# Designing an antibody Fv against a Burkholderiaceae DUF1488 domain-containing protein

The target is a DUF1488 domain-containing protein from Burkholderiaceae.

Target sequence (residues unprefixed): MDASFQISDAQSPTLGDYLSFTITDGAVTVPGRISGTALAVLSPDLDRETAFEANRERIRKAAFEMRRINPGLDMINLGSDNFSS

Starting Fv (heavy chain H: and light chain L:, each numbered sequentially): VH: EVQLQESGPSLVKPSQTLSLTCSVTGDSVTSDWWSWIRKFPGNKLEYMGYINPSGGTNYHPSLKSRISITRDTSKNQHYLQLSSVTTEDTATYYCANDTGYYWGEGTLVTVSA VL: DIVLTQSPATLSVTPGDSVSLSCRASQSIGTLLHWYQQKSHESPRLLIKYASKRVSGIPSRFSGSGSGTDFTLSINSVETEDFGMYFCQQVVTKNRTFGGGTKLEIK

Here is the predicted structure of the unmutated complex.
């Protein structure tokens, strides 16, 4: 996974238990989401924003893997399953 | 706009329980992580603990046997109780959201015979 | 537990000087460090989150840098309203530990 694959800062939605972010893959951008449940699994003692920052590299790697396996998706949704191992 | 306001006694006697209320306006008490922080004479800050949206709590180890953080969703308030106080608990007490964006004005509590 | 050591304890400067305040963690905390300002008779104010991200409404003369164990808050051209206490806080562990503070005072 190279430097041309990046994720933005997280943004809270108006509704829903997730954070949204933007995936940049070279010249292409794809929306991403990470569930509140996934963030709680990653860092159970941190609020969602802080949990995202604490786990930024793991989230970036999970987004990269999901995009590699599922290149046709127009949105990447990360859940707890993406961080079990 | 979120606003926080501490309330409670300014003077507490040793061995009593210190009880403070944080009133939250502009947001629901169940929508954020809420914490208590105190500032001792000499400008030292101590994080005391939090209550999270699900009602789960965590407390600083040095306070664990004496501290309780609770909330009342109908009043949109959360509370600090600190038992068995000594003069070393004299401090200005702040409520804040745990990310540090919103702070109350603080309330000075003096523990004195 | 993580100890945050702030230095210097007191920094005396003239308005217009540029200064750097240090915070050192006893173990790596990545970028999970916040900087606060507290003026006399006021509540703490969050200046910098996650080591380097300036909070909305904070003047551009404030900046933060560092990662791991060594962190710096820089104030470019100190203004008279900047005098007061500055604290760092780690947000990695449940304890959310604060540093001991640096007092920025007029020379």
């Amino acid at each position: 996974m190279d430097a041309s694959f990046q994720i933005s800062d997280a943004q809270s939605p108006t509704l829903g238990d997730y954070l949204s972010f933007t995936i940049t893959d070279g010249a292409v951008t794809v929306p991403g989401r990470i569930s509140g449940t996934a963030l709680a699994v990653l860092s159970p003692d941190l609020d969602r924003e802080t949990a995202f920052e604490a786990n930024r590299e793991r989230i970036r790697k999970a987004a990269f893997e999901m995009r590699r396996i599922n290149p046709g998706l127009d949105m990447i949704n990360l859940g707890s399953d993406n961080f079990s191992s | 706009e979120v606003q926080l306001q501490e309330s409670g006694p300014s003077l507490v006697k040793p061995s009593q329980t210190l009880s403070l209320t944080c009133s939250v306006t502009g947001d629901s008490v169940t929508s954020d992580w809420w914490s208590w922080i105190r500032k001792f004479p000499g400008n030292k800050l101590e994080y005391m603990g939090y209550i999270n949206p699900s009602g789960g709590t965590n407390y600083h180890p040095s306070l664990k046997s004496r501290i309780s953080i609770t909330r009342d969703t109908s009043k949109n308030q959360h509370y600090l109780q600190l038992s068995s106080v000594t003069t070393e608990d004299t401090a200005t007490y702040y409520c804040a959201n745990d990310t540090g964006y919103y702070w109350g004005e603080g309330t000075l509590v003096t523990v004195s015979a | 537990d993580i100890v945050l050591t702030q230095s210097p304890a007191t920094l005396s400067v003239t308005p217009g000087d540029s200064v750097s305040l240090s915070c050192r963690a006893s173990q790596s905390i990545g970028t999970l460090l916040h900087w606060y300002q507290q003026k006399s008779h006021e509540s703490p104010r969050l200046l910098i989150k996650y080591a380097s991200k300036r909070v909305s409404g904070i003047p551009s003369r404030f900046s933060g840098s560092g990662s791991g164990t060594d962190f710096t808050l820089s104030i470019n051209s100190v203004e008279t309203e900047d005098f007061g206490m500055y604290f760092c806080q780690q947000v990695v562990t449940k304890n959310r530990t604060f540093g001991g503070g640096t007092k920025l005072e007029i020379k």

All structures and binding effects here are computed predictions rather than measurements.

## 1. L:L32->I and L:Y50->R

With L:L32->I and L:Y50->R, computed binding goes down sharply. In the parent sequence, L:L32 in CDR-L1 rests against target E53 and A54. L:Y50 in CDR-L2 lies across E49, T50 and E53, hydrogen bonding to E49 and T50. The mutant cannot be placed reliably on the target, so its contacts are unknown, and either mutation could be responsible. Neither is kept.

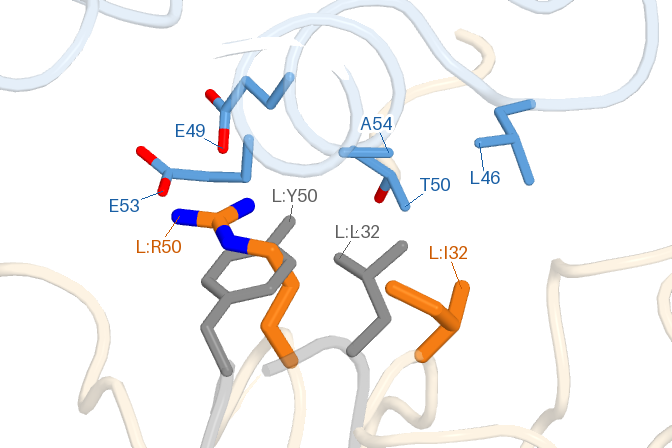
L:Y50->R and L:L32->I near target L46, E49, T50, E53 and A54, with old side chains gray, new ones orange and target residues blue. The close-ups each come from a single predicted structure, whose polar contacts are dashed; only those that persist from model to model count as bonds in the text.

## 2. H:Y101->R and L:K53->H

Pairing H:Y101->R with L:K53->H sends computed binding down. L:K53 in CDR-L2 forms salt bridges with target D9 and E53, whereas histidine, mostly uncharged at neutral pH, only grazes D9. In CDR-H3, H:Y101 brushes E49, and arginine finds no lasting partner. The H:T99 contact with D47 and the L:Y50 hydrogen bond to E49 also disappear. The lost salt bridges are a plausible cause, though this design alone cannot separate the mutations. The parent sequence stays.

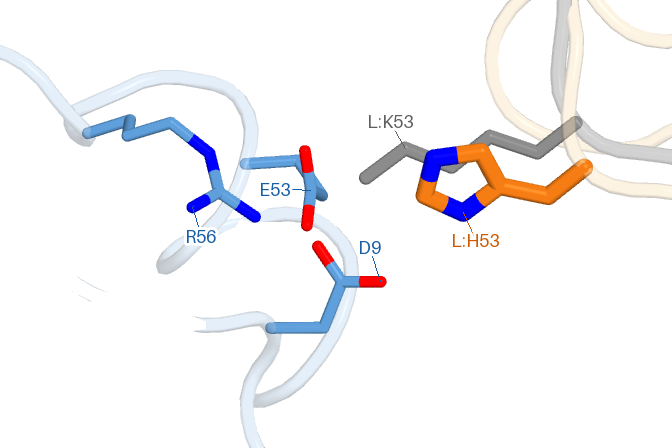
L:K53->H beside target D9, E53 and R56.

## 3. L:Y50->P

Computed binding drops steeply with L:Y50->P, which is discarded. No dependable bound structure emerges. Proline has neither tyrosine's broad ring to cover E49, T50 and E53 nor its hydroxyl, and it restricts the backbone. The loss may reflect missing contacts, a distorted CDR-L2, or both.

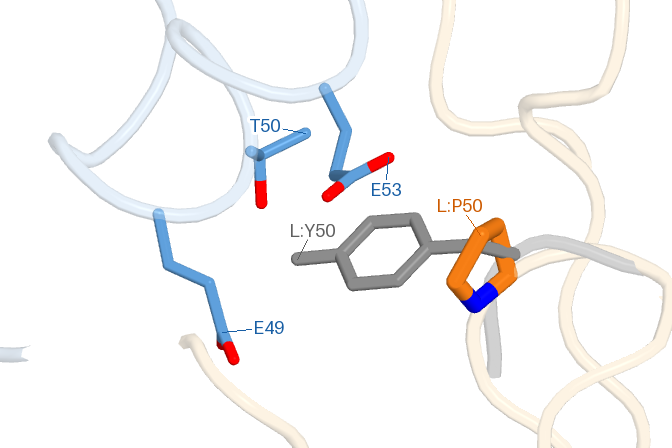
L:Y50->P laid onto the parent's pose, with target E49, T50 and E53.

## 4. L:R96->Y

L:R96->Y takes computed binding far down. In the parent sequence, this CDR-L3 arginine hydrogen bonds to the backbone of target D45, in a loop that also carries D47. The mutant's placement is uncertain, but a flexible, positive side chain probably suits this acidic loop better than a neutral ring. Arginine is retained.

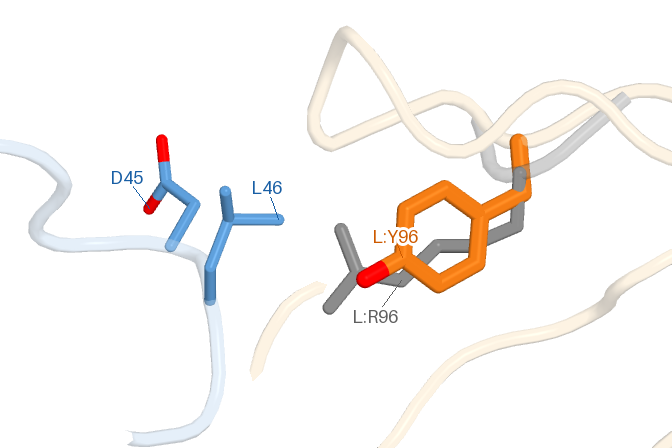
L:R96->Y superimposed on the parent's pose, near target D45 and L46.

## 5. H:T99->N and L:Y50->H

Together, H:T99->N and L:Y50->H lower computed binding greatly. H:T99 in CDR-H3 sits against target D47, while L:Y50 covers the neighbouring helix, so the design alters both parts of the site. With no trustworthy model of the complex, the loss cannot be assigned to either mutation. The pair is not carried forward.

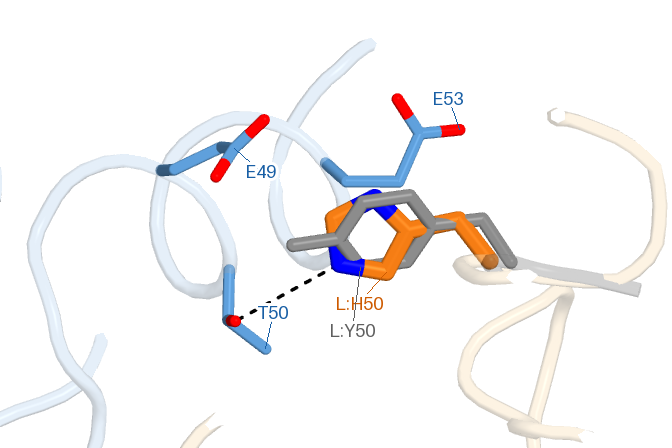
L:Y50->H with target E49, T50 and E53.

## 6. H:Y50->G and H:Y101->Q

Computed binding falls a long way with H:Y50->G and H:Y101->Q, and the parent sequence stands. H:Y50 in CDR-H2 hydrogen bonds to target D45, while H:Y101 only skims E49. Glycine removes both ring and hydroxyl and loosens the backbone. That could explain the result, but the mutations arrive together and the bound arrangement is unresolved.

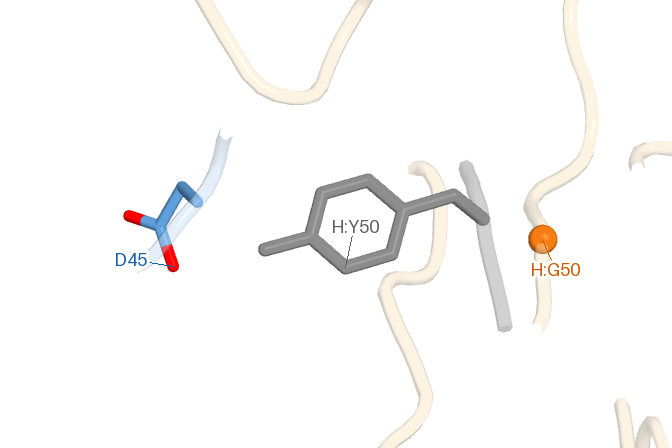
H:Y50->G next to target D45.

## 7. L:K53->N

On its own, L:K53->N brings computed binding down. The salt bridges to D9 and E53 give way to a faint contact with D9, as asparagine is shorter and neutral. Lysine does sit near the positive target R56, but its attraction to the acids apparently outweighs that repulsion. Lysine stays.

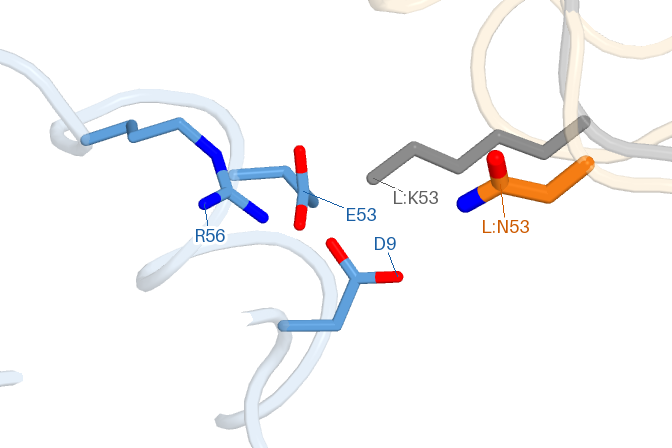
L:K53->N among target D9, E53 and R56.

## 8. H:Y101->F and L:V91->N

For H:Y101->F with L:V91->N, computed binding goes down. The first removes a hydroxyl from a residue that scarcely reaches E49. The second puts a polar amide in CDR-L3 where valine nestles against T50. Burying an amide without partners can be costly, but the design has no reliable docked structure, and neither mutation is isolated. Both are dropped.

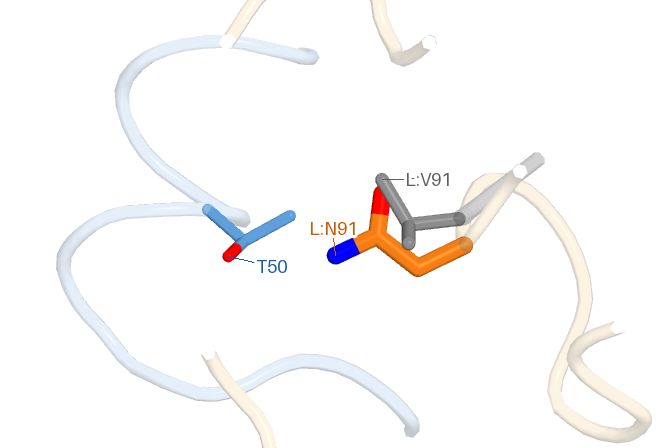
L:V91->N beside target T50.

## 9. L:L32->F and L:Y50->E

A large fall in computed binding follows L:L32->F and L:Y50->E. Phenylalanine may be too bulky where leucine meets E53 and A54, and glutamate would bring negative charge toward E49 and E53. Both explanations are inferences from the parent's contacts, since the mutant's position is unclear. The parent sequence is unchanged.

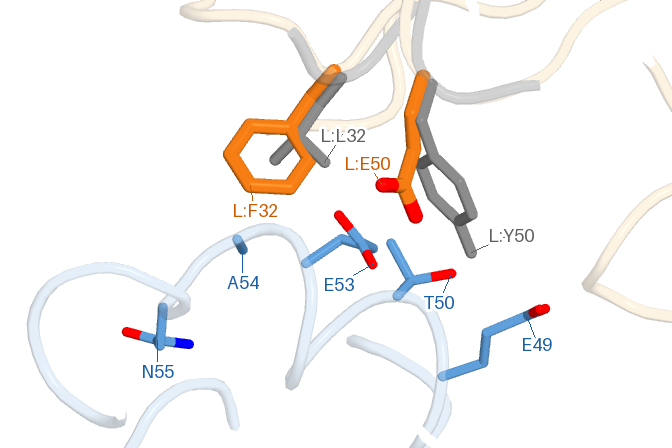
L:Y50->E and L:L32->F overlaid on the parent's pose, with target E49, T50, E53, A54 and N55.

## 10. L:Y50->H

With L:Y50->H alone, computed binding goes down, and the mutation is not kept. Histidine still lies against E49 and E53 and hydrogen bonds to T50, and L:K53 gains packing against D9. However, the packing against T50 is lost, along with the hydrogen bonds to E49 and the T50 backbone. The smaller, more polar ring seems to cover this helix less well.

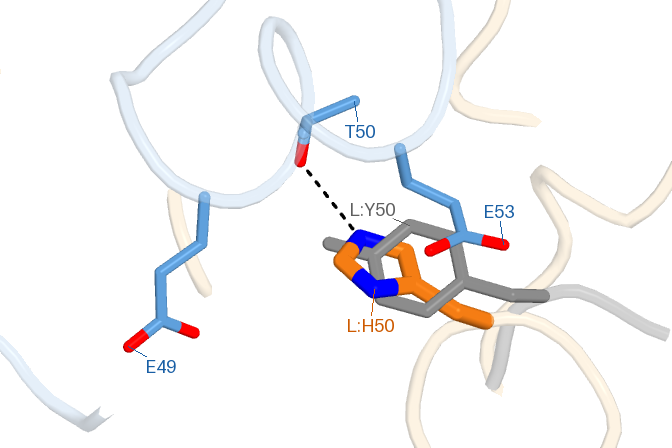
L:Y50->H facing target E49, T50 and E53.

## 11. H:Y101->R

H:Y101->R leaves computed binding about the same. The glancing contact with E49 goes, as does the packing of H:T99 against D47, so neither appears to contribute much in this parent sequence. The result also points to L:K53->H as the likely cause of the loss in design 2. With nothing gained, tyrosine remains.

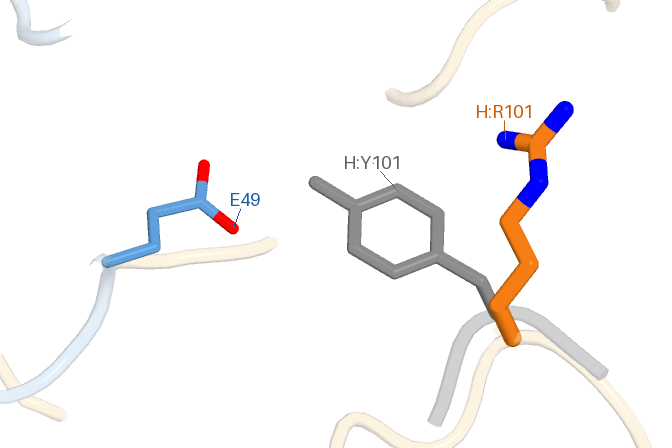
H:Y101->R near target E49.

## 12. H:Y50->I

Computed binding goes down sharply with H:Y50->I. Isoleucine is hydrophobic but lacks tyrosine's reach and flat ring, and its side chain cannot hydrogen bond to D45. No credible complex is predicted. This single mutation suggests that H:Y50 matters in its own right, without distinguishing ring from hydroxyl. The parent sequence keeps it.

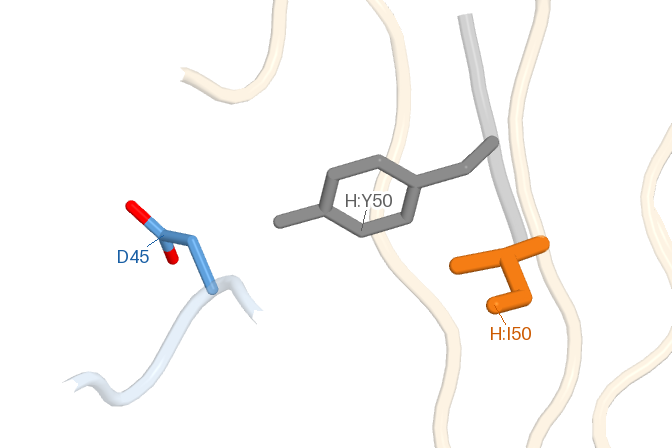
H:Y50->I beside target D45.

## 13. L:K53->H and L:R96->P

Combining L:K53->H and L:R96->P drives computed binding far down. The design gives up the lysine that pairs with D9 and E53 and the arginine that holds the D45 backbone, and proline may also reshape CDR-L3. Its contacts cannot be read with confidence, but the outcome agrees with earlier losses at both positions. Neither mutation is adopted.

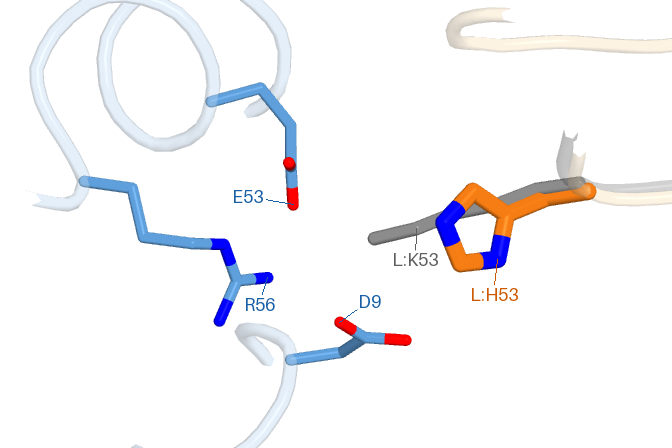
L:K53->H placed on the parent's pose, with target D9, E53 and R56.

## 14. L:L32->D

L:L32->D produces a steep drop in computed binding and is set aside. The Fv has no well-defined position on the target. Aspartate offers less nonpolar surface to A54 than leucine and would put a negative charge near E53, so lost packing and repulsion are both reasonable explanations.

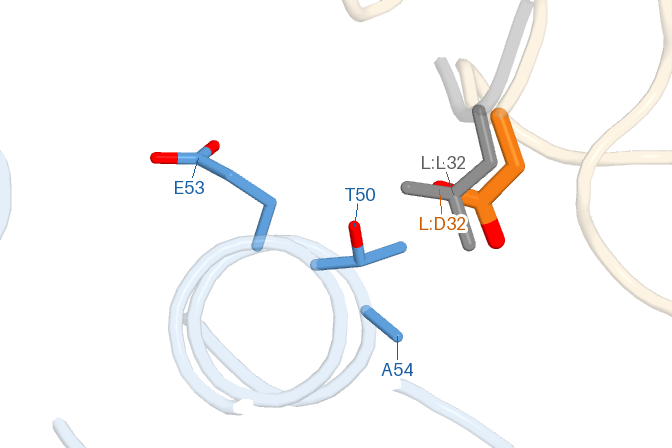
L:L32->D laid over the parent's pose, near target T50, E53 and A54.

## 15. L:Y50->F

With L:Y50->F, computed binding goes up, and this design becomes the parent sequence. Phenylalanine preserves the packing against E49, T50 and E53 while giving up tyrosine's hydrogen bonds.

Together with the losses for proline and histidine, this suggests that the position needs a broad, nonpolar aromatic face. The contacts do not show why removing the hydroxyl helps. Perhaps its hydrogen bonds fail to repay the cost of taking it out of water.

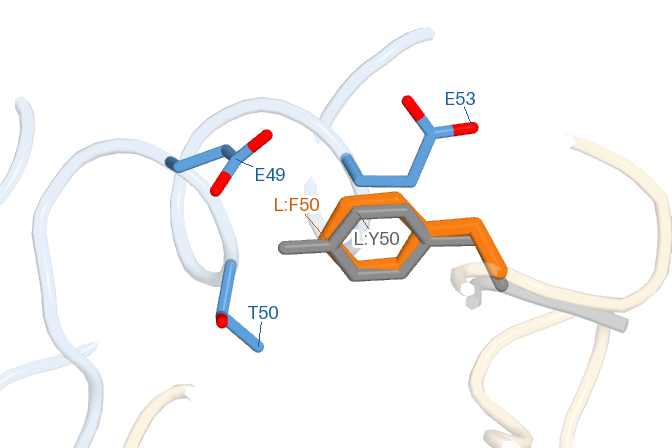
L:Y50->F against target E49, T50 and E53.

## 16. H:D98->T and H:T99->N

Computed binding goes up with H:D98->T and H:T99->N, and both join the parent sequence. H:D98 holds a negative charge near target D47, whereas threonine is neutral and only brushes it. H:N99 keeps the packing against D47 and adds a hydrogen bond to E49.

Nearby contacts shift too. L:R96 trades its hydrogen bond to the D45 backbone for a salt bridge with D47, H:Y50 moves its hydrogen bond to the D45 backbone, and H:Y101 settles against E49. Relief of repulsion and the new bonds may all contribute, so neither mutation earns sole credit. H:T99->N also appears in design 5, which shows that a losing pair need not rule out each member.

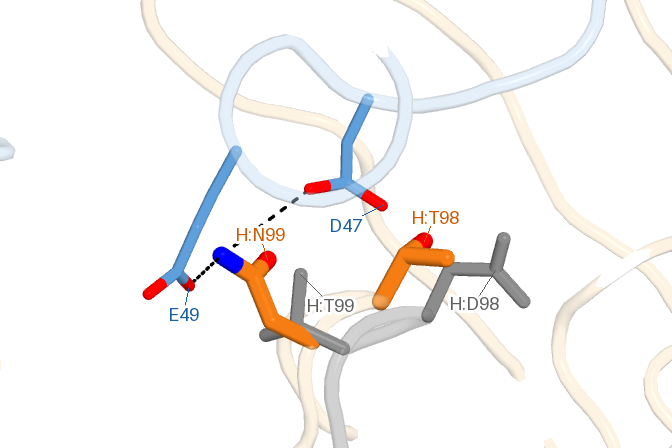
H:T99->N and H:D98->T with target D47 and E49.

## 17. H:W33->Q and H:T98->L

H:W33->Q and H:T98->L send computed binding far down. H:W33 in CDR-H1 spans D45, L46 and D47, while glutamine only grazes D47 and R48. H:L98 does pack against D47, but H:Y50 loses its hydrogen bond, H:Y101 loses its packing against E49, and L:L32 shifts from A54 to T50. Removing the large indole plausibly unseats the target loop, although the leucine may also disturb the fit. Both mutations are discarded.

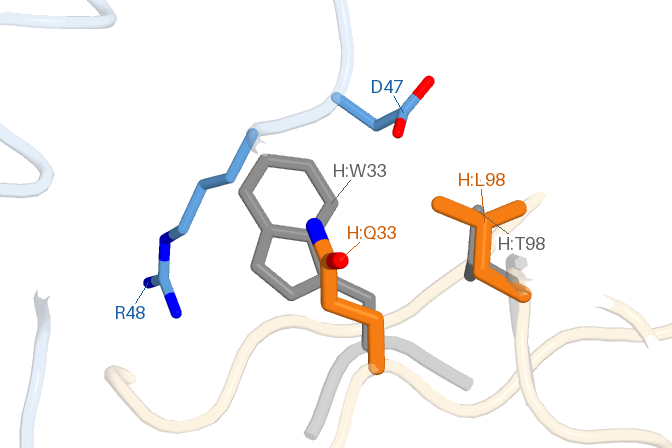
H:W33->Q and H:T98->L near target D47 and R48, with the parent laid onto the new pose.

## 18. H:N99->L

Computed binding goes down with H:N99->L. Leucine touches both D47 and E49, but the hydrogen bond to E49 is gone, and H:Y101 no longer packs there. Since the side chains are broadly similar in shape, a hydrogen bond donor seems better suited to these acids than a hydrocarbon. Asparagine stays.

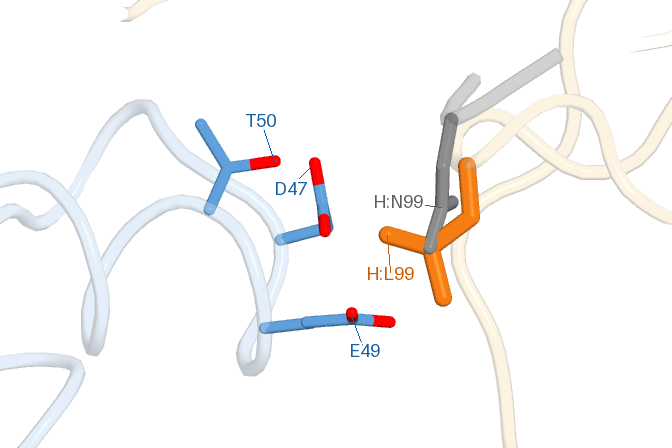
H:N99->L beside target D47, E49 and T50.

## The final design

Design 16 is the best overall. It carries L:Y50->F, H:D98->T and H:T99->N, and its computed binding is far above that of the starting Fv. The interface is predicted with moderate confidence.

Final sequence: VH: EVQLQESGPSLVKPSQTLSLTCSVTGDSVTSDWWSWIRKFPGNKLEYMGYINPSGGTNYHPSLKSRISITRDTSKNQHYLQLSSVTTEDTATYYCANTNGYYWGEGTLVTVSA VL: DIVLTQSPATLSVTPGDSVSLSCRASQSIGTLLHWYQQKSHESPRLLIKFASKRVSGIPSRFSGSGSGTDFTLSINSVETEDFGMYFCQQVVTKNRTFGGGTKLEIK

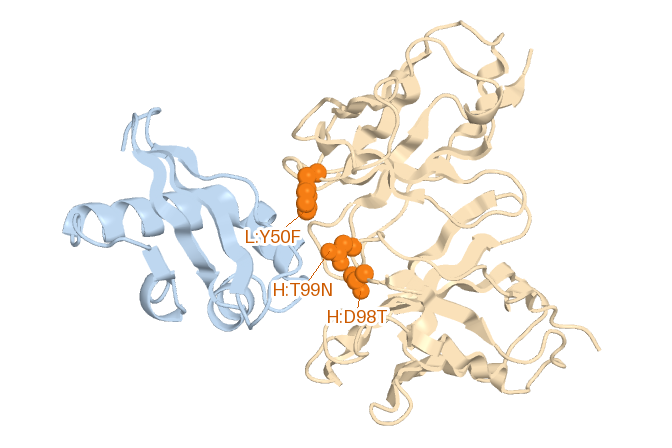
The final complex, with the target pale blue, the binder pale orange and side chains that differ from the start as orange spheres.

## What this target wants from a binder

The predictions favor aromatic packing supported by positive charges and hydrogen bond donors. On the target loop from D45 to D47, they favor tryptophan at H:33 for broad coverage, tyrosine at H:50 to reach the D45 backbone, and arginine at L:96 to pair with D47. In CDR-H3, they favor neutral threonine at H:98 together with asparagine at H:99, which hydrogen bonds to E49. H:Y101 also packs against and hydrogen bonds to E49 in the final model, although arginine is tolerated there in the starting Fv.

On the helix from E49 to A54, phenylalanine is the preferred residue of those tried at L:50, flanked by nonpolar L:L32 and L:V91. Lysine at L:53 bridges to D9 and E53. The evidence for H:W33 and L:V91 comes from paired mutations only. The framework salt bridge from L:K49 to E49 and the packing of L:K94 against D45 are modelled but untested by mutation.

The predictions argue against placing acidic side chains near this acidic surface, removing the charges at L:53 and L:96, replacing the central aromatic rings with smaller or nonaromatic groups, and exchanging the amide at H:99 for a hydrocarbon.